# Questions at an Interface: Binding a NIPSNAP Domain-Containing Protein

What are we trying to bind? The target is a bacterial NIPSNAP domain-containing protein, and the sequence shown may be only one domain of it. The binder is a small protein of 73 residues, built mainly from helices.

Target sequence: MKTYELRTYWLSTPEAAQAYVDTHWPRHIPSLSKFGITTRGIWLAAATEYDPSNRVVALVSYADGIDPAAASADFMGSADFREDMAGFSPADILRVEAVALEPAAASPLA

Starting design: NKDVEIIAKLMVLLRNALEEGSSLPIYYANSIKELLEKNEGEEDEEDREKLEEYKRESEILVKKYEAQRRANQ

This is the structural model for those sequences.
Amino acid sequence: MKTYELRTYWLSTPEAAQAYVDTHWPRHIPSLSKFGITTRGIWLAAATEYDPSNRVVALVSYADGIDPAAASADFMGSADFREDMAGFSPADILRVEAVALEPAAASPLA
Amino acid sequence: NKDVEIIAKLMVLLRNALEEGSSLPIYYANSIKELLEKNEGEEDEEDREKLEEYKRESEILVKKYEAQRRANQ
């Protein structure tokens, strides 16, 4: 059974969030696969009166036997990551939150 | 020097990421290192002193991150 992770990225501006979801995450998809990380979805979170923050949400899964923390760190230190992020300011990512998930028996993603 | 200001912001983000236990320290630290290398020839004494301080501090924080990762294995 695959390990899933829901990641939330807080971005400094709406423009940074849009670029991250439209340009940089699509570059990440094939790059992440090299590290055993499969992208299941990427979304731009809707800003609301109660939460006006600029957020991108990504759902990934890790291949069996991969340590998620190690794989993520190796990816972020890689040349692939640097190339994916070309043209993006690192200071525009303010925070990342990750929640580990195990699929429920009825989940379409397993 | 705009790069000095960017490095200062990245140092704050690096410290916060270490406290949160996220994987972002590597990203911020690599970005800081690239900006420091870009500015190795800085002639302004005040900016050069800031850059050297950031270099020393960021290297310390990277070592702290690596030690935390090793302890969690």
């Amino acid at each position: 059974m695959k390990t899933y992770e829901l990641r939330t990225y807080w971005l400094s501006t709406p423009e940074a969030a849009q670029a991250y979801v439209d340009t940089h995450w699509p570059r990440h998809i094939p790059s992440l696969s090299k590290f055993g990380i499969t992208t299941r979805g990427i979304w731009l979170a809707a800003a609301t009166e109660y939460d006006p923050s600029n957020r991108v949400v990504a759902l990934v899964s890790y291949a069996d036997g991969i340590d998620p923390a190690a794989a993520s760190a190796d990816f972020m230190g890689s040349a692939d990551f640097r190339e994916d992020m070309a043209g993006f300011s690192p200071a525009d990512i303010l925070r990342v939150e990750a929640v580990a998930l195990e699929p429920a028996a009825a989940s379409p993603l397993a | 020097n705009k790069d000095v200001e960017i490095i200062a912001k990245l140092m704050v983000l690096l410290r916060n990421a270490l406290e949160e236990g996220s994987s972002l320290p590597i990203y911020y630290a690599n970005s800081i290192k690239e900006l420091l290398e870009k500015n190795e020839g800085e002639e302004d004494e005040e900016d050069r002193e800031k850059l050297e301080e950031y270099k020393r501090e960021s290297e310390i924080l990277v070592k702290k991150y690596e030690a935390q990762r090793r302890a969690n294995q």

Where does the binder sit? It covers a largely greasy surface. Target helices supply Ala73, Met76, Phe81, Met85, Pro90 and Ala91, strands supply Leu94 and Val96, and a loop supplies Ile93. Charge lies close by, in target Arg7, Arg82 and Arg95.

How does the starting design meet it? On binder helix 1, Leu10 and Leu13 cover target Pro90, Ala91 and Leu94. On helix 2, Leu24 lies against target Ile93, Arg95 and Val96, Tyr27 reaches Phe81, Met85 and Pro90, and Ser31 touches Pro90. The side chain of binder Tyr28 hydrogen-bonds to the backbone of target Ile93.

Structures and effects here are computed, not measured: each verdict rests on how a structure prediction model scores the interface. The parent is the best design so far, and every new design starts from it.

## 1. S23M

Q: Position 23 is on binder helix 2, near target Arg7 and Met76. Say what S23M does to the interaction with the target.

A: It is predicted to tighten the interaction, and the design becomes the parent. Ser23 makes only slight contact with Arg7 and Met76, while Met23 lies firmly against Arg7. Elsewhere, binder Arg69 now rests on target Ala73. A likely reason is size: methionine is longer and greasier than serine, so it can cover more surface.

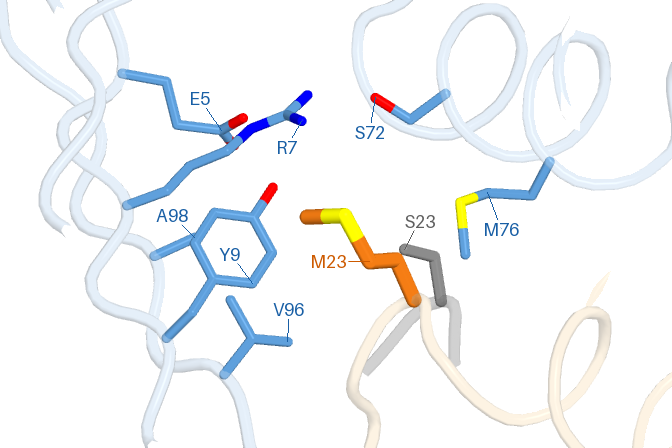
S23M in close-up, with the old side chain gray, the new one orange and target residues, including Arg7 and Met76, blue. Throughout, dashed lines are the polar contacts of just the one model drawn; a bond that most other predictions lack is treated as absent in the text.

## 2. S22E/R69E

Q: Ser22 is in the loop before helix 2, and Arg69 is on helix 3. Does the S22E/R69E variant gain or lose affinity for the target compared with the parent?

A: It loses affinity by a wide margin, according to the prediction, and the parent stays. In the parent, Ser22 grazes target Val96, while Arg69 covers Ala73 and forms a salt bridge with Asp74. With both changes, the model finds no placement it trusts. Glu69 would put a negative charge near negative Asp74, which plausibly hurts, but the two changes are not separated.

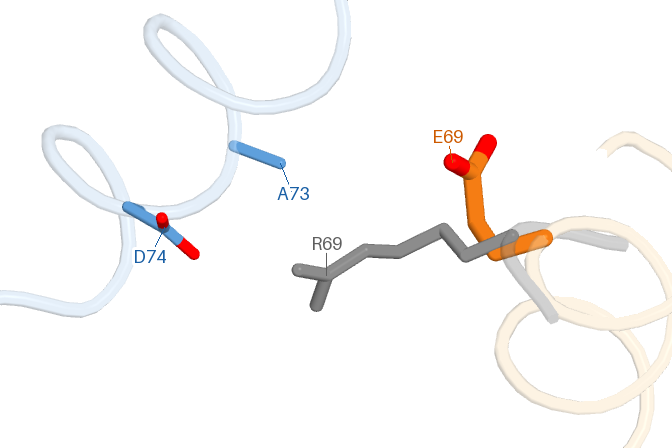
R69E in close-up, laid onto the earlier design's pose, with target Ala73 and Asp74.

## 3. Y65W

Q: Tyr65, on helix 3, lies at the edge of the contact area, near target Ala73. Does the Y65W variant still hold onto the target as well as before?

A: No, it is expected to hold on less well, a plain loss, so the parent stays. Tyr65 makes a marginal contact with Ala73, and Trp65 makes no lasting contact with the target at all. Perhaps the bulkier ring fits poorly at this edge, but so small a lost contact hardly explains the result.

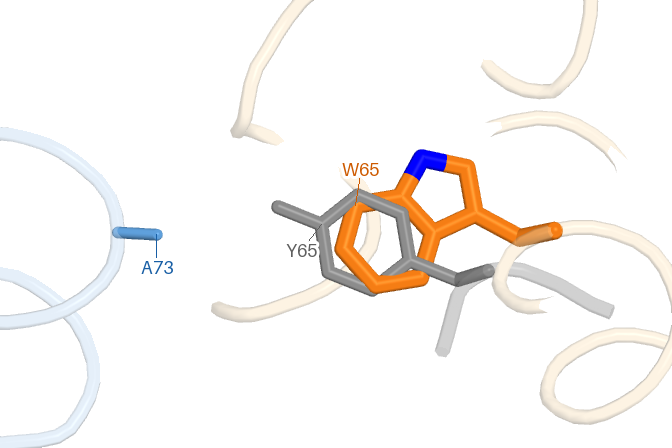
Y65W in close-up, with target Ala73.

## 4. M23W

Q: Return to position 23, where Met23 now covers target Arg7. Is M23W likely to be harmful to binding?

A: Yes, likely very harmful, by the model's reckoning, and Met23 stays in the parent. The contact with Arg7 can no longer be relied on, because the predicted complex has no dependable arrangement. As this is the only change, the loss belongs to it. Tryptophan is bulky and rigid where methionine is slim and flexible, so poor fit is a reasonable inference.

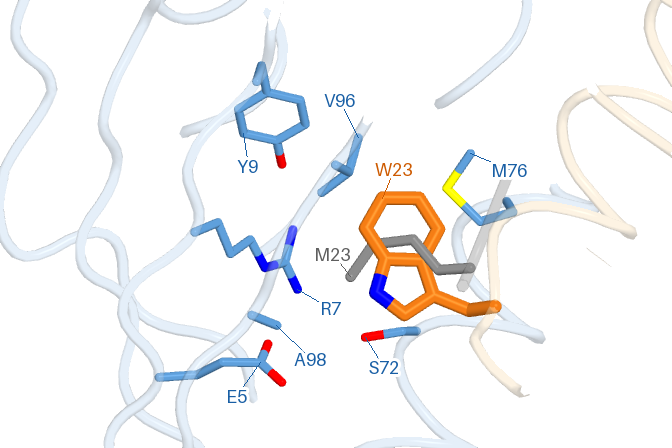
M23W in close-up, with target residues including Arg7, Met76 and Val96.

## 5. Y27W

Q: Tyr27, on helix 2, sits in the greasy patch against target Met76, Phe81, Met85 and Pro90. Say what Y27W does to the interaction with the target.

A: It is predicted to loosen the interaction greatly, so the parent keeps Tyr27. Yet Trp27 retains all four contacts and adds Phe88 and Ile93. The contacts do not explain the loss. What they do show is that touching more of the target is no guarantee of a better predicted interface.

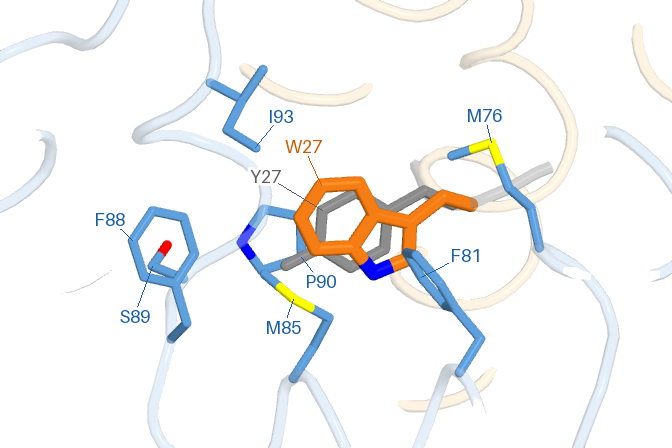
Y27W in close-up, with target residues including Met76, Phe81, Met85 and Pro90.

## 6. E20Y/S31K

Q: Glu20, at the end of helix 1, brushes target Arg95, and Ser31, on helix 2, rests on Pro90. Does the E20Y/S31K variant gain or lose affinity compared with the parent?

A: It is predicted to lose a great deal of affinity, and the parent is unchanged. Neither new side chain has a position the model is sure of. One change removes a negative charge near positive Arg95, and the other puts a long, charged side chain beside greasy Pro90. Either could plausibly hurt, and the pair cannot say which does.

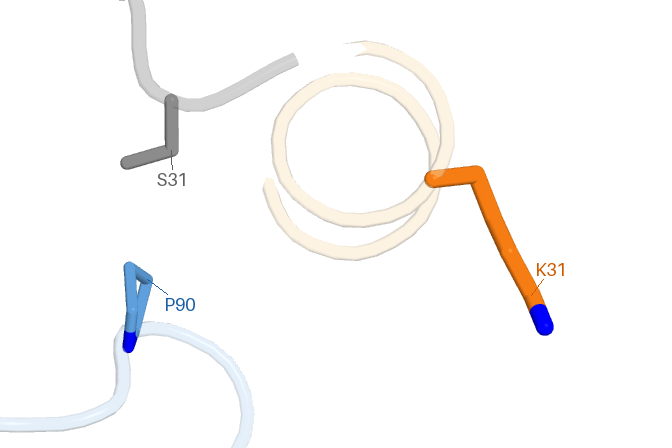
S31K in close-up, laid onto the earlier design's pose, with target Pro90.

## 7. M23L/Y28E/R69M

Q: Here three contacts change together: Met23 on Arg7, Tyr28 on the backbone of Ile93, and Arg69 on Ala73 and Asp74. Does the M23L/Y28E/R69M variant still hold onto the target as well as before?

A: No, the model expects it to hold on far less well, and the parent stays. None of the three contacts survives in a form that can be trusted. R69M also removes the positive charge that pairs with Asp74, a plausible cost. Still, the blame cannot be divided among the three, so this design does not condemn leucine at position 23.

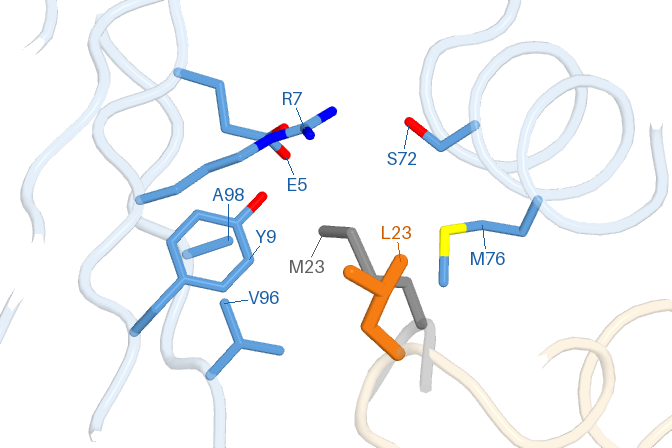
M23L in close-up, laid onto the earlier design's pose, with target residues including Arg7 and Met76.

## 8. L10V/L24K

Q: Leu10, on helix 1, covers target Pro90 and Ala91. Leu24, on helix 2, covers Ile93, Arg95 and Val96. Is L10V/L24K likely to be harmful to binding?

A: Yes, the prediction is strongly harmful, and both leucines stay in the parent. Val10 keeps its two contacts. Lys24 keeps Val96 and gains Met76, but leaves Ile93 and Arg95, and binder Arg69 loses Ala73. New touches by Lys9 on Ala91 and Glu34 on Arg82 do not make up for it. A charged lysine probably suits this greasy spot poorly, though L10V is not cleared.

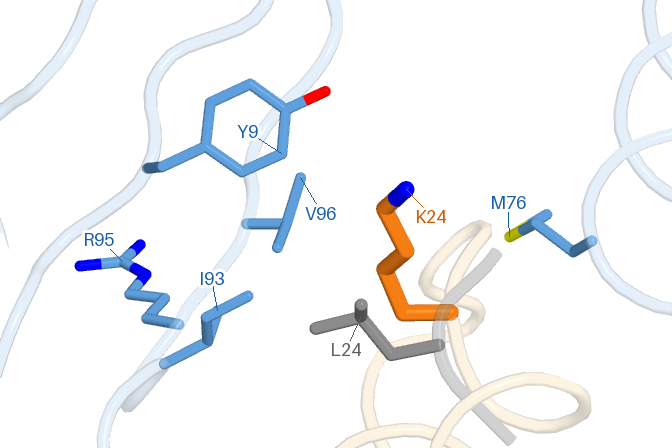
L24K in close-up, with target residues including Met76, Ile93, Arg95 and Val96.

## 9. M23E/S31D

Q: Both positions are on helix 2: Met23 against target Arg7, and Ser31 against Pro90. Say what M23E/S31D does to the interaction with the target.

A: It is predicted to loosen the interaction, a plain loss, so the parent stands. This happens although Glu23 forms a salt bridge with Arg7 and touches Met76, Asp31 keeps Pro90, and Tyr28 gains Pro90. Binder Ile26 does lose Met76. Perhaps burying charge beside greasy residues costs more than the new pairing returns, but the two changes remain entangled.

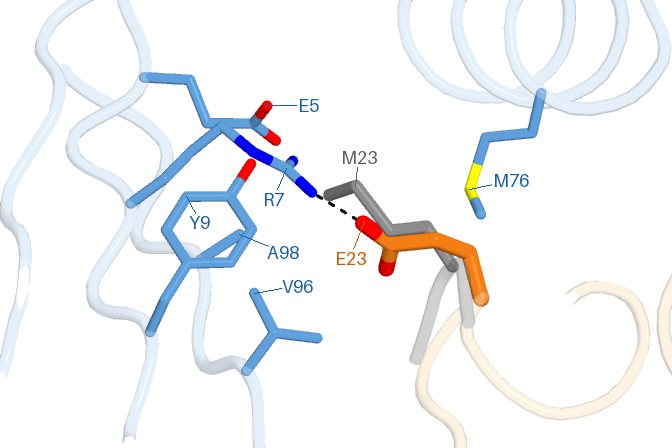
M23E in close-up, with target residues including Arg7 and Met76.

## 10. E53K/A71R

Q: Both positions are on helix 3, and neither has a lasting contact with the target. Does the E53K/A71R variant gain or lose affinity compared with the parent?

A: It is predicted to gain affinity, a plain improvement, and it becomes the parent. Lys53 and Arg71 do not reach the target steadily either, so the contacts give no explanation. The pair makes the binder more positive, but whether that matters is unknown, as is the share of each change.

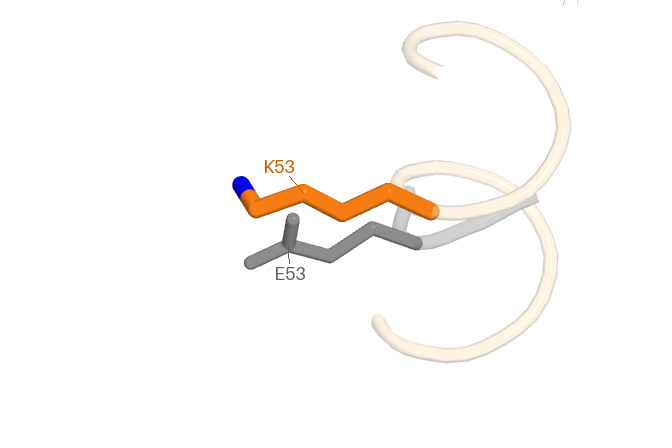
E53K in close-up, with no target residue near enough to be drawn.

## 11. S22F/L24W

Q: Ser22, in the loop, just reaches target Val96, and Leu24 covers Ile93, Arg95 and Val96. Does the S22F/L24W variant still hold onto the target as well as before?

A: No, it is expected to hold on much less well, and the parent stays. Phe22 gains contact with Arg95 and Glu97. Trp24 keeps Ile93 and Val96, adds Tyr9, Met76 and Phe81, and gives up Arg95. The contact area looks richer, not poorer. Two large rings may force an awkward fit, but the contacts alone do not show it.

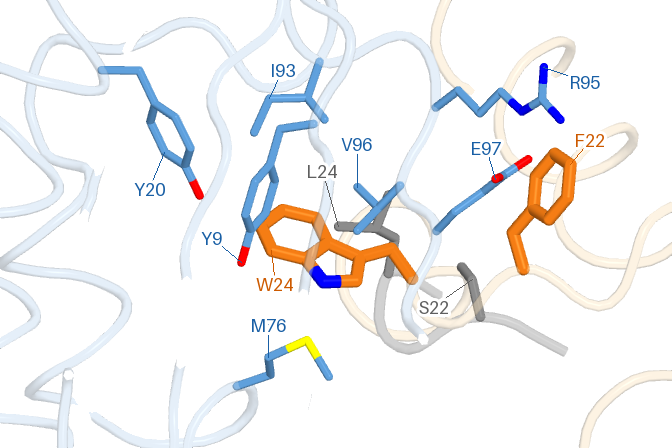
S22F/L24W in close-up, with target residues including Met76, Ile93, Arg95 and Glu97.

## 12. K2E

Q: Lys2, near the start of helix 1, has no steady contact with the target. Is K2E likely to be harmful to binding?

A: No, likely neutral: the predicted binding is about the same, and the parent is kept. Glu2 does not reach the target either, which fits the small effect. In this model binder Glu20 forms a salt bridge with target Arg95, without any clear benefit to the prediction.

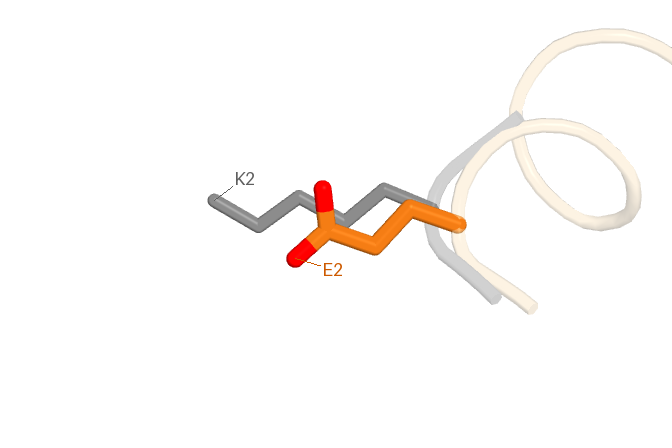
K2E in close-up, with no target residue near enough to be drawn.

## 13. V12I/E19R/P25F

Q: Val12 and Glu19 are on helix 1, and Pro25 is on helix 2. None holds the target directly. Say what V12I/E19R/P25F does to the interaction with the target.

A: It is predicted to tighten the interaction, a plain gain, and the design becomes the parent. The three new side chains make no steady contact with the target either. Nearby, binder Ile26 gains Ala73, while Arg69 loses its salt bridge with Asp74. An indirect effect through the binder's own packing is possible, but no single change can be credited.

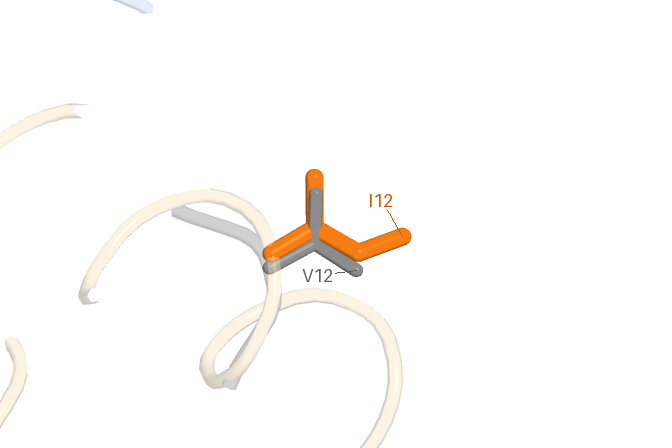
V12I in close-up, with no target residue near enough to be drawn.

## 14. L24I/E34R

Q: Leu24 sits against target Ile93, Arg95 and Val96, and Glu34, also on helix 2, forms a salt bridge with Arg82. Does the L24I/E34R variant gain or lose affinity compared with the parent?

A: Neither, by prediction: affinity is conserved, and the parent stays. Ile24 keeps Ile93 and Val96 but drops Arg95. Arg34 lies against Arg82 despite their like charges. Met23 moves from Arg7 to Ser72 and Ala73, and Tyr27 trades Met76 for Ile93. Isoleucine is as greasy as leucine, which may be why position 24 accepts it, though opposing effects could also cancel.

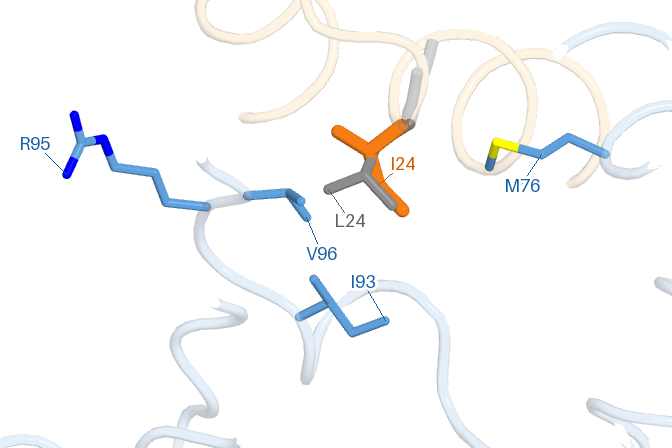
L24I in close-up, with target Met76, Ile93, Arg95 and Val96.

## 15. M23W/I26L/S31V

Q: All three positions are on helix 2: Met23 on target Arg7, Ile26 on Ala73 and Met76, and Ser31 on Pro90. Does the M23W/I26L/S31V variant still hold onto the target as well as before?

A: No, the prediction is that it holds on far less well, so the parent stays. Once more the model cannot place the complex with any assurance. M23W was already very costly alone, in an earlier parent, so its bulk is a likely contributor. What I26L and S31V do remains unknown.

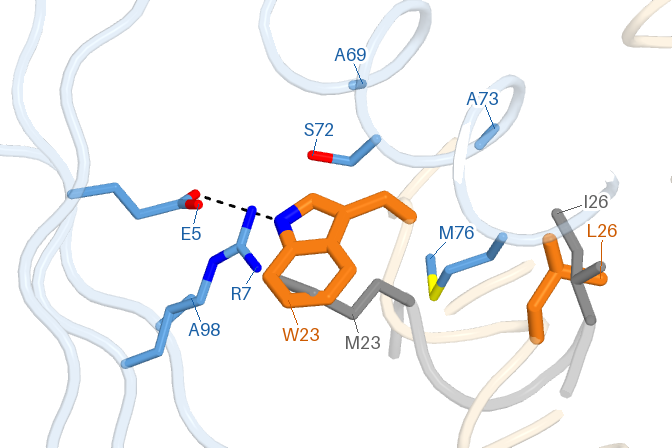
M23W/I26L in close-up, with target residues including Arg7, Ala73 and Met76.

## 16. L10I/E34K/R69L

Q: Leu10 covers target Pro90 and Ala91, Glu34 pairs with Arg82, and Arg69, on helix 3, lightly touches Ala73. Is L10I/E34K/R69L likely to be harmful to binding?

A: Yes, likely harmful, and by a large predicted margin, so the parent stays. Ile10 keeps both contacts, but Lys34 and Leu69 have no lasting ones. E34K replaces an attraction to Arg82 with a like charge, a plausible cost. Yet E34R was tolerated alongside L24I, so that cannot be the sure explanation.

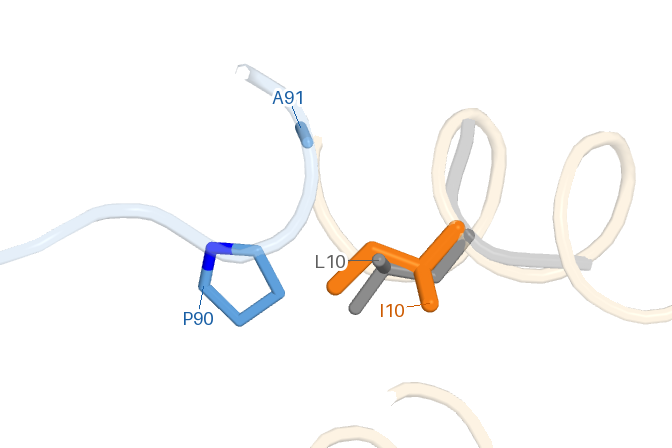
L10I in close-up, with target Pro90 and Ala91.

## The best design

The overall best is the parent that emerged from V12I/E19R/P25F, which also carries S23M and E53K/A71R. It is predicted to bind far better than the starting design, with a confidently modelled interface.

Final design: NKDVEIIAKLMILLRNALREGSMLFIYYANSIKELLEKNEGEEDEEDREKLEKYKRESEILVKKYEAQRRRNQ

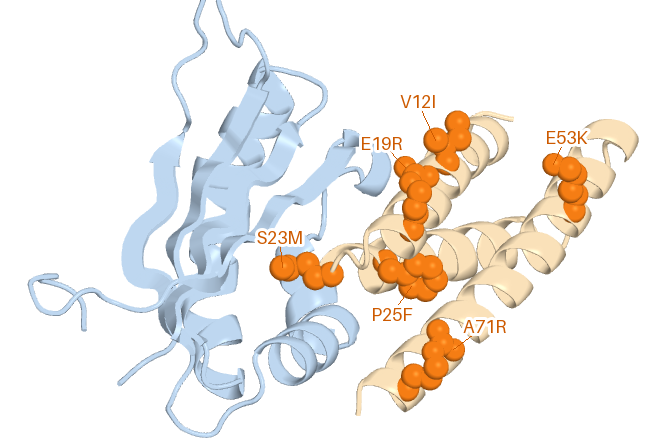
The whole final complex, with the target pale blue, the binder pale orange and the side chains that differ from the start as orange spheres.

## What does this target want from a binder?

The predictions favor a greasy core with selective polar contacts around it. Leucines at positions 10 and 13 cover target Pro90, Ala91 and Leu94. Position 24 favors a medium-sized greasy side chain: leucine serves, and isoleucine appears tolerated, while lysine and tryptophan appear only in losing combinations.

Position 23 favors methionine over serine, and tryptophan there is best avoided. Position 27 favors tyrosine over tryptophan, even though tryptophan touches more. Tyr28 supplies a hydrogen bond to the backbone of Ile93; its only replacement, glutamate, came in a losing group.

At the edges, keep small Ser31 against Pro90, since every tested replacement came in a losing combination. Negative charge at positions 20 and 34 can pair with Arg95 and Arg82, but its value is unsettled. At position 69, arginine is the safer choice: glutamate, methionine and leucine all appear in losing groups.

Finally, look beyond the contact area. Changes without steady target contacts accompany two of the predicted gains, for reasons the contacts do not reveal. And do not judge a design by the number of its contacts: Y27W shows how a fuller interface can still be predicted to bind worse.